The target is a CENP-V/GFA domain-containing protein from Gammaproteobacteria, and the sequence used here may be just one domain of it. Its binding site spans several strands, a short helical stretch and neighboring loops, with aromatic and aliphatic side chains among polar and acidic ones.

Target sequence: MIKGSCLCGNVTFELDRTPELMNICHCPMCRKITGSAYGVFAHIKQEYFHWLSGIELVSSYVSSAENIRAFCKRCGSSVPNTDDGYMCIPAGSLVDDPDITPSFQIFTGSKAPWHDLAPSPKSFLEFNPDD

The starting design is a 94-residue minibinder: GKLEMEVEEKEDEDGTKYYVIYAYAEFENKNGEEVEIDVEVYLREDGKPEKVEMEAPEPYFNVRWQLKLALGMQKNREEALEAVRRQVERVMRQ

Co-folded model of the target and the binder:
């Protein structure tokens, strides 16, 4: 079991499996919602994801093209959201080590100008079609 | 492989205009399997993307997520159309 939570600890969840995929996204939306140089997200099938507490505190903002960003309405920190049979998990909300690292980063053409990229993982100006 | 795209102007029940980008791709992947991908992108009257629907085999689950991100950055119909074409063509080439 891999546990996660929001900042205040009222929203909690767990994973039954290692996530299938972890990636880094430099798009402006991911930078804004995280308040950071980029977002890091883990992806897991919904059947392996379980809310443990505080789901009533989960609120969502839906932006252009139905991009969903879920957060704890008490503390504001990002929490997982659904995406077509999968859960998109902000990696920073994981308490336990998910035992997976980012395998690629996308939208590097939109990266924060004050941040330098390492040469790894694989980098894409926009889209990784293999995943 | 084939990529077919079209844009239709539509009206909802209240008479509000909107657009739908349809993209259909049919190709053979690197494993020799035939793949079909259907994309529908709903645009407001001003051309900003509103909703993305995509039908694709399970191995392409993250493709939809990434496409929504790409479309979330587009401001008008011409940009949205180019984003769809570029992203689908990249999938077809892999």
């Amino acid at each position: 079991m891999i546990k996660g939570s929001c900042l205040c600890g009222n929203v909690t969840f767990e994973l039954d499996r290692t996530p299938e995929l972890m990636n880094i996204c430099h798009c402006p939306m991911c930078r804004k919602i995280t308040g950071s140089a980029y977002g890091v997200f883990a992806h897991i099938k919904q059947e392996y994801f379980h809310w443990l507490s505080g789901i009533e505190l989960v609120s969502s903002y839906v932006s252009s093209a139905e991009n969903i960003r879920a957060f704890c309405k008490r503390c504001g920190s990002s929490v997982p959201n659904t995406d077509d049979g999968y859960m998109c998990i902000p990696a920073g909300s994981l308490v336990d080590d998910p035992d997976i690292t980012p395998s690629f980063q996308i939208f590097t053409g939109s990266k924060a100008p004050w941040h330098d990229l390492a040469p790894s993982p694989k980098s894409f100006l926009e889209f990784n079609p293999d995943d | 492989g084939k990529l077919e795209m079209e844009v239709e102007e539509k009206e909802d029940e209240d008479g509000t205009k909107y657009y739908v980008i349809y993209a259909y791709a049919e190709f053979e992947n690197k494993n020799g399997e035939e793949v079909e991908i259907d994309v529908e992108v709903y645009l407001r009257e001003d051309g900003k993307p509103e909703k993305v629907e995509m039908e694709a085999p399970e191995p392409y689950f993250n493709v939809r997520w990434q496409l929504k991100l790409a479309l979330g950055m587009q401001k008008n119909r011409e940009e949205a159309l180019e984003a769809v074409r570029r992203q689908v063509e990249r999938v077809m080439r892999q």

The binder lays its first helix across the site, pairs its fourth strand with the backbone around target E66, and brings its second helix against target F127. Each trial alters the parent sequence, the best design so far. All structures and effects on binding are predictions, presumably reasonable but never measured.

## Trial 1: Q87M

With Q87M in the second helix, the design is expected to be a stronger binder and becomes the parent sequence. Both side chains lie against target F127, but flexible, nonpolar methionine probably suits the ring better than an amide does. Elsewhere, binder V52 and P59 gain contacts with target A65 and D131, respectively.

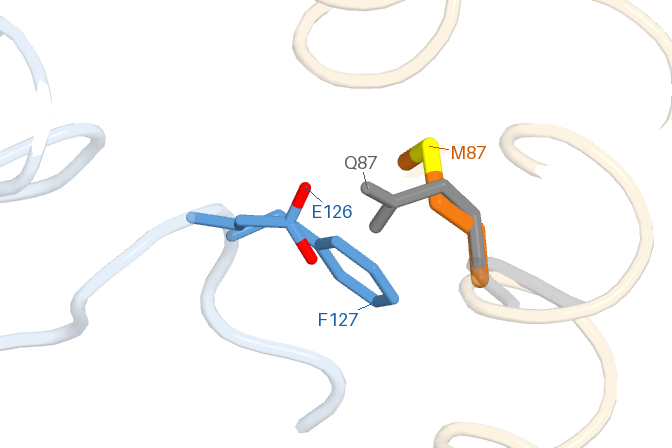
Q87M, with the old side chain gray, the new one orange, and target E126 and F127 blue. In every panel, a dashed line is a polar contact in that particular model; some don't hold up in repeat predictions, and the text doesn't count them.

## Trial 2: N62M

The first-helix swap N62M is computed to be neutral, so the parent sequence stays. Asparagine touches target L21, while methionine also reaches target H43. The wider contact brings no evident benefit, and binder P59 loses touch with target D131.

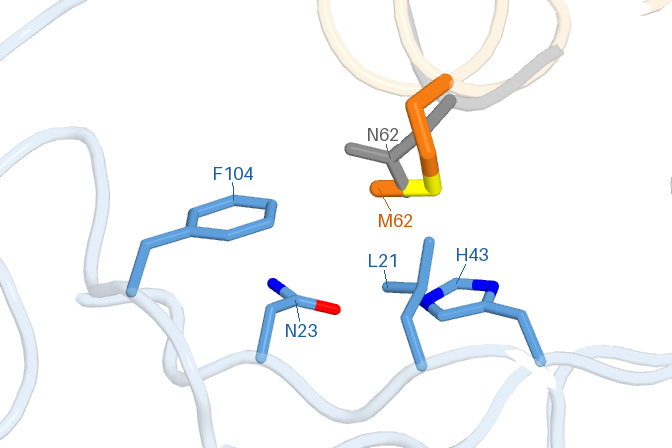
N62M beside target L21, N23, H43 and F104.

## Trial 3: E50F and K68N

Combining E50F in the fourth strand with K68N in the first helix is computed to be highly unfavorable, and both are dropped. In the parent sequence, E50 pairs with target E66 through the backbone, while K68 forms a backbone hydrogen bond to target N67 and a salt bridge with target D83. The variant cannot be placed reliably. Losing the lysine's charge is a plausible cause, but either swap could be responsible.

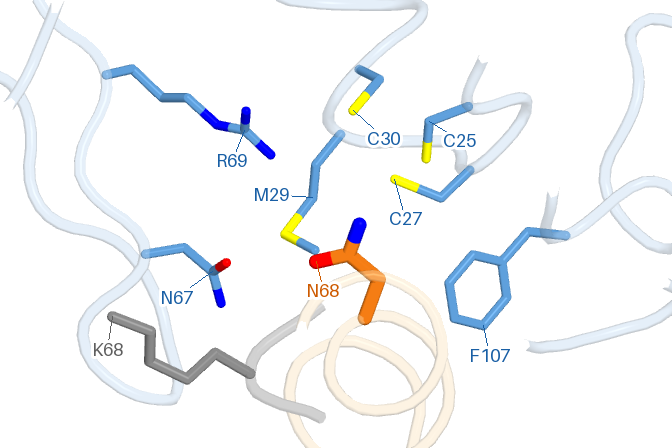
K68N, with the variant overlaid on the earlier pose, near target C25, C27, M29, C30, N67, R69 and F107.

## Trial 4: L69Q

Predicted binding is essentially unchanged by L69Q in the first helix, and leucine stays. It touches target M29 and F107, whereas glutamine keeps F107 and hydrogen-bonds to target N67 and R69. This partly polar patch seems to accept hydrogen bonds in exchange for hydrophobic contact.

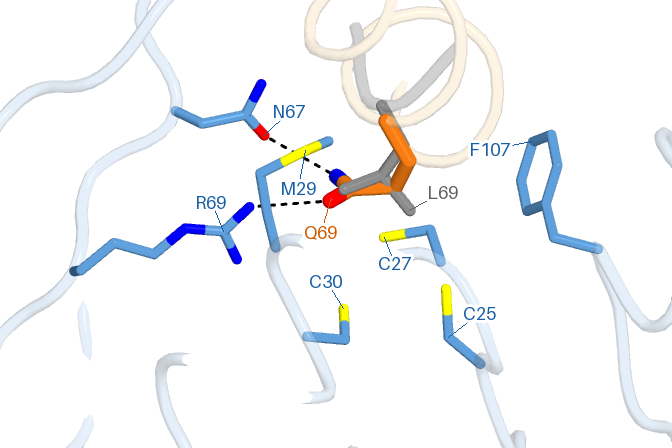
L69Q among target C25, C27, M29, C30, N67, R69 and F107.

## Trial 5: E50T and Q66T

The variant carrying E50T and Q66T is expected to be a weaker binder and is set aside. Binder position 50 keeps its backbone pairing. In the first helix, Q66 touches target I106, F127 and N128 and hydrogen-bonds to the N128 backbone. The shorter threonine gains target F107 but loses N128, which may explain the decline, although neither swap is tested alone.

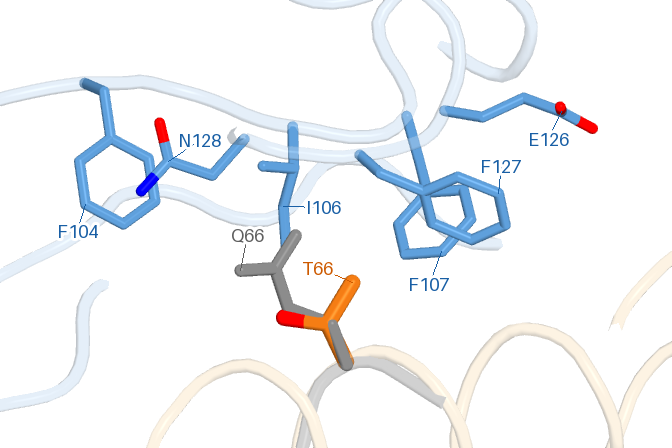
Q66T with target F104, I106, F107, E126, F127 and N128.

## Trial 6: E50R and A70L

Together, E50R and A70L are computed to be favorable, and both enter the parent sequence. In the first helix, A70 touches only target F107, while leucine spans target F107 and F127, plausibly filling space between the rings. Arginine preserves the backbone bond to target E66, and its charge may suit that acidic neighbor. Their contributions cannot be separated.

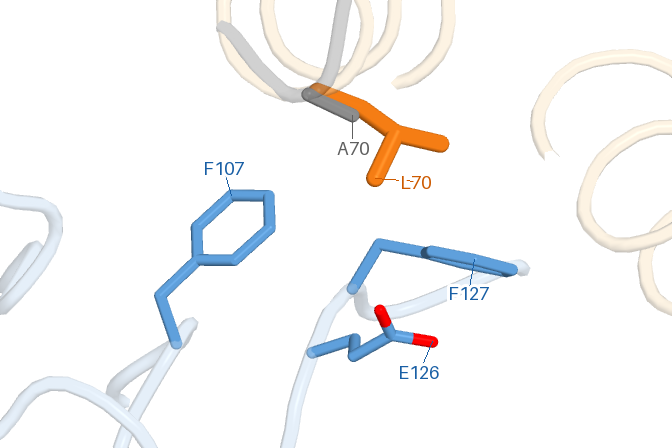
A70L beside target F107, E126 and F127.

## Trial 7: K51T and P59K

K51T in the fourth strand and P59K in the loop before the first helix yield what is expected to be a stronger binder. Both are carried forward. Threonine maintains the contact with target E66. The new lysine touches target D131, as proline does, but adds a salt bridge, and binder N62 gains a hydrogen bond to target N23. Charge pairing may help, though binder K30 loses its own bridge to D131 and neither swap is isolated.

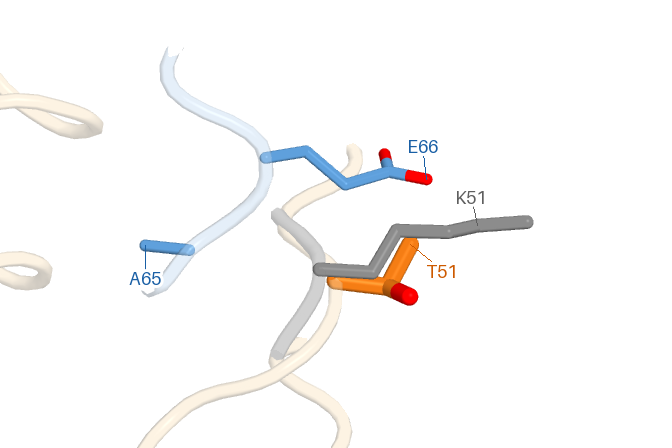
K51T next to target A65 and E66.

## Trial 8: F61M

F61M, early in the first helix, is computed to be strongly unfavorable and is discarded. Phenylalanine nestles against target E20, L21, H43 and Y86, whereas methionine finds no lasting contact. The bridge from binder K59 to target D131 also disappears. Hydrophobicity alone appears insufficient where a flat, rigid ring fits.

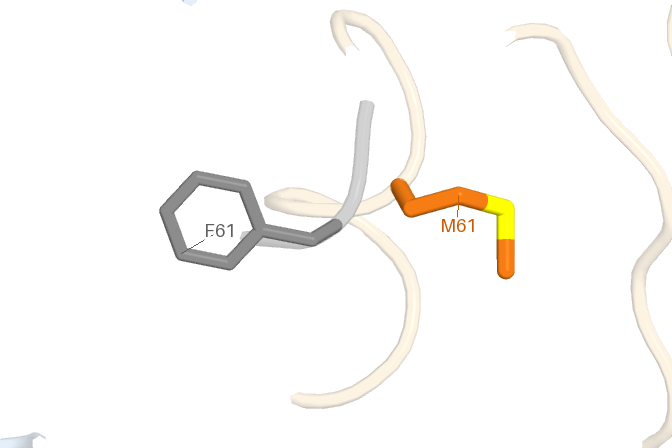
F61M, with the old binder overlaid on the new pose and no target residue close enough to draw.

## Trial 9: F61A and R86N

With F61A and the second-helix swap R86N, the design is expected to be a much weaker binder, so neither is kept. Alanine loses all the ring's contacts. Asparagine gives up arginine's salt bridge to target E126 and only grazes target F127. The previous trial points toward the missing ring, but both losses could matter.

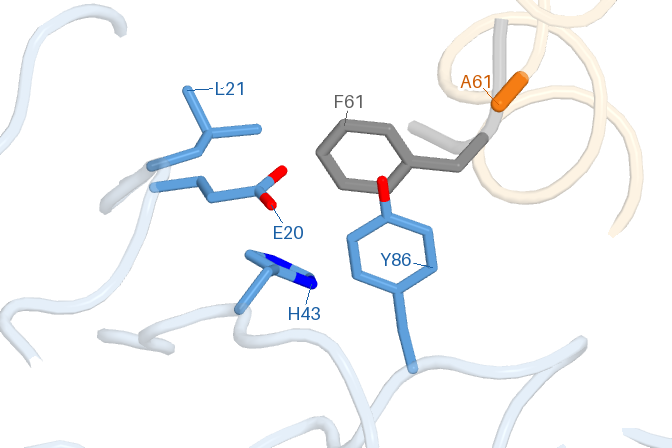
F61A facing target E20, L21, H43 and Y86.

## Trial 10: L69Q and L70A

Pairing L69Q with L70A is computed to be unfavorable, and both leucines stay. Glutamine again trades target M29 for hydrogen bonds to target N67 and R69. Alanine still touches target F107 and F127, but offers less surface to bury. Since L69Q alone is neutral in an earlier parent sequence, shrinking binder position 70 is the likelier cause.

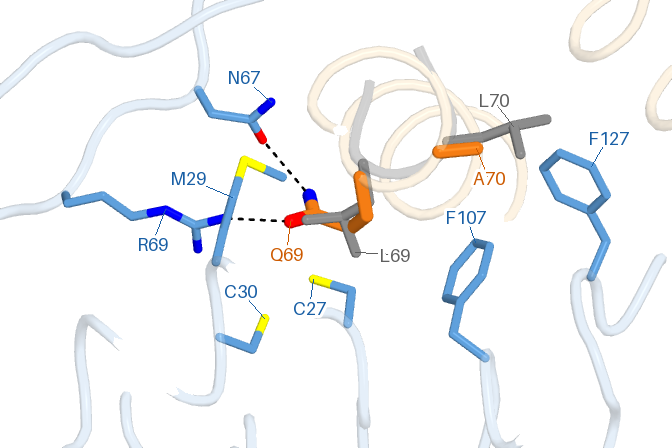
L69Q and L70A with target C27, M29, C30, N67, R69, F107 and F127.

## Trial 11: W65F and M87W

A weaker binder is expected from W65F with M87W, and the pair is dropped. In the first helix, W65 meets target F41, H43, D83 and C88. The smaller phenylalanine retains only H43 of these and picks up target L21 and N23. Binder position 87 stays against target F127. The altered contacts suggest a poorer fit at binder position 65, though added bulk at 87 may contribute.

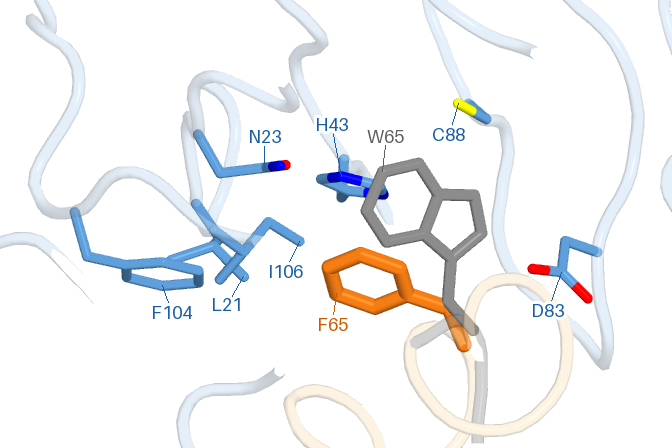
W65F among target L21, N23, H43, D83, C88, F104 and I106.

## Trial 12: N62M

On the current parent sequence, N62M is computed to make little difference and is not adopted. Methionine keeps target L21 and adds target H43 and F104, but sacrifices the hydrogen bond to target N23. These changes may roughly cancel.

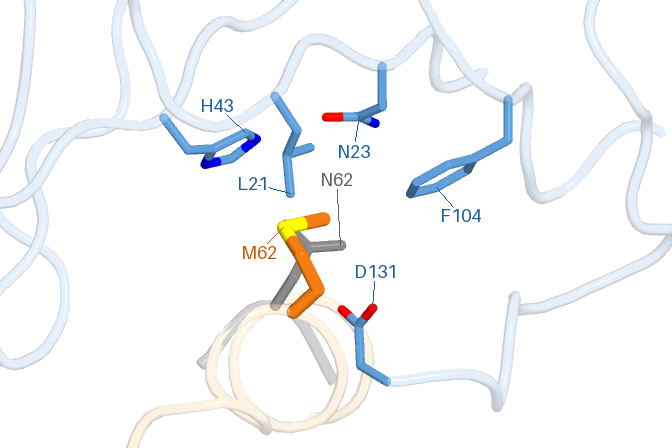
N62M with target L21, N23, H43, F104 and D131.

## Trial 13: F61A

By itself, F61A is expected to give a far weaker binder, so phenylalanine remains. Contacts with target E20, L21, H43 and Y86 vanish, while binder N62 loses its bond to target N23 and binder W65 leaves target F41. Removing the ring is thus enough for a large predicted loss without R86N, perhaps because it also helps seat the helix.

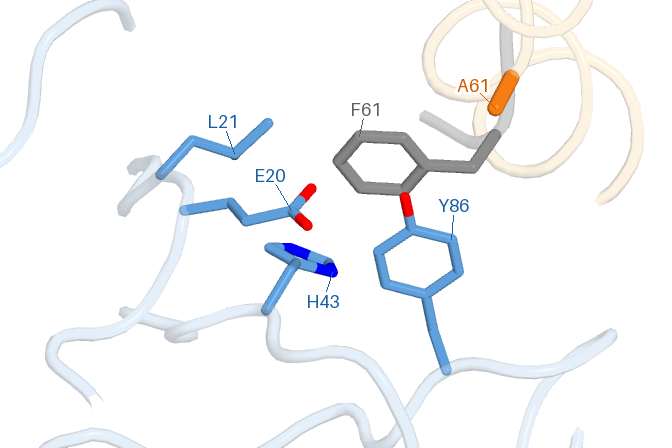
F61A alone, beside target E20, L21, H43 and Y86.

## Trial 14: N31K and R90Q

N31K in a loop and R90Q in the second helix are computed to be neutral together, leaving the parent sequence unchanged. Binder N31 has no persistent partner on the target, and lysine merely brushes target D131. Glutamine preserves arginine's contacts with target F127 and P129, suggesting that these do not require a charge.

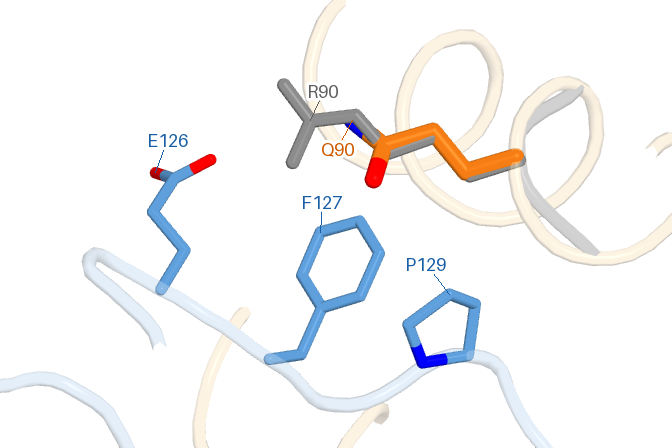
R90Q near target E126, F127 and P129.

## Trial 15: R44D and N62M

The design with R44D and N62M is expected to bind about as well as the parent sequence, which is retained. Binder position 44 lies in a loop and makes no sustained target contact with either residue. Methionine again exchanges the bond to target N23 for contacts with target H43 and F104. As N62M alone is neutral, the charge reversal appears tolerated.

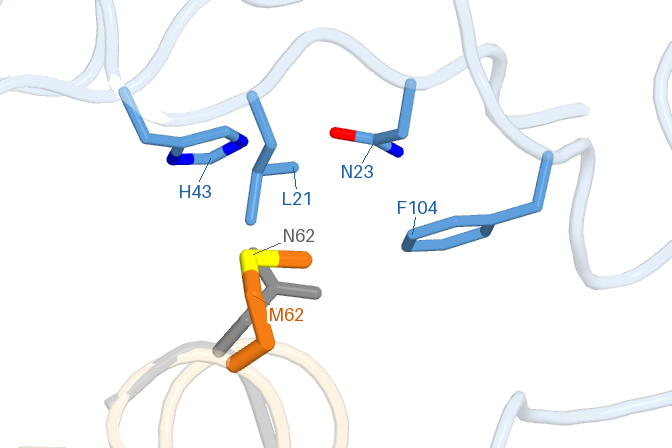
N62M alongside target L21, N23, H43 and F104.

## Trial 16: E58D and Q66N

Shortening two side chains through E58D and Q66N is computed to be very unfavorable, and neither swap is kept. In the parent sequence, loop residue E58 touches target Y86, and Q66 reaches the backbone of target N128. Reach may matter even when functional groups are conserved, but the variant's placement is too uncertain for contacts to explain the loss.

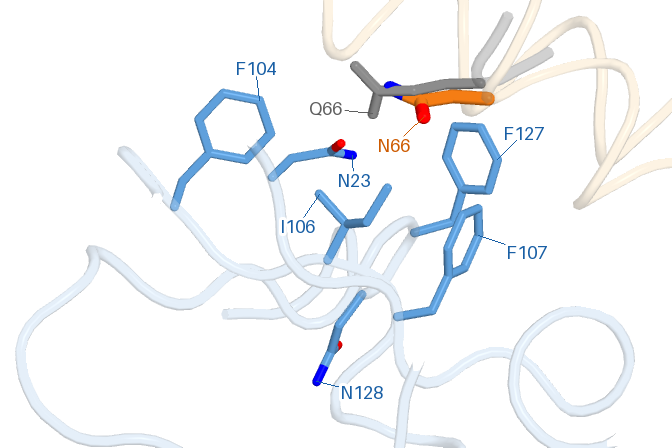
Q66N with target N23, F104, I106, F107, F127 and N128.

## What the predictions favor

The best design comes from trial 7, carries E50R, K51T, P59K, A70L and Q87M, and has a confidently modelled interface. It is expected to be a much stronger binder than the starting design.

Final sequence: GKLEMEVEEKEDEDGTKYYVIYAYAEFENKNGEEVEIDVEVYLREDGKPRTVEMEAPEKYFNVRWQLKLLLGMQKNREEALEAVRRMVERVMRQ

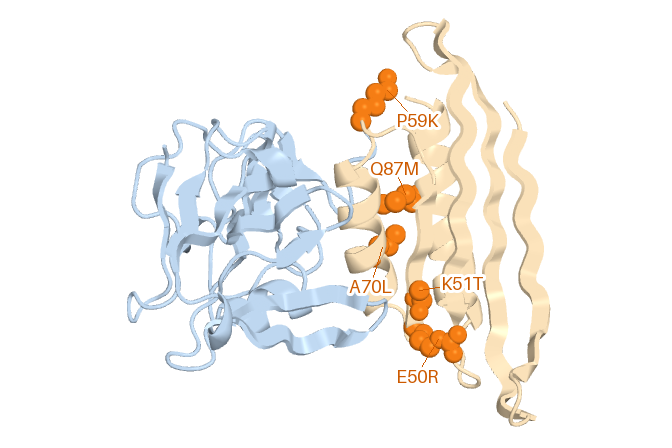
The final complex, with the target pale blue, the binder pale orange, and side chains that differ from the start as orange spheres.

The predictions favor a binder helix that presents large nonpolar side chains. The clearest requirement is the F61 ring against target L21, H43 and Y86. Paired swaps also support binder W65 against target F41, H43 and C88, and binder L70 across target F107 and F127. From the second helix, methionine at 87 suits target F127 better than glutamine does.

Around this core, the favored design pairs its strand backbone with target E66, extends Q66 to the backbone of target N128, and sets K59 and K68 against target D131 and D83, respectively. Binder positions 62 and 69 accept both the polar and the nonpolar residues tried.

Above all, the predictions argue against replacing binder F61 with a small or flexible side chain. More tentatively, since the evidence comes from paired swaps, they discourage shrinking binder W65 or L70, shortening Q66, or removing the charge of K68.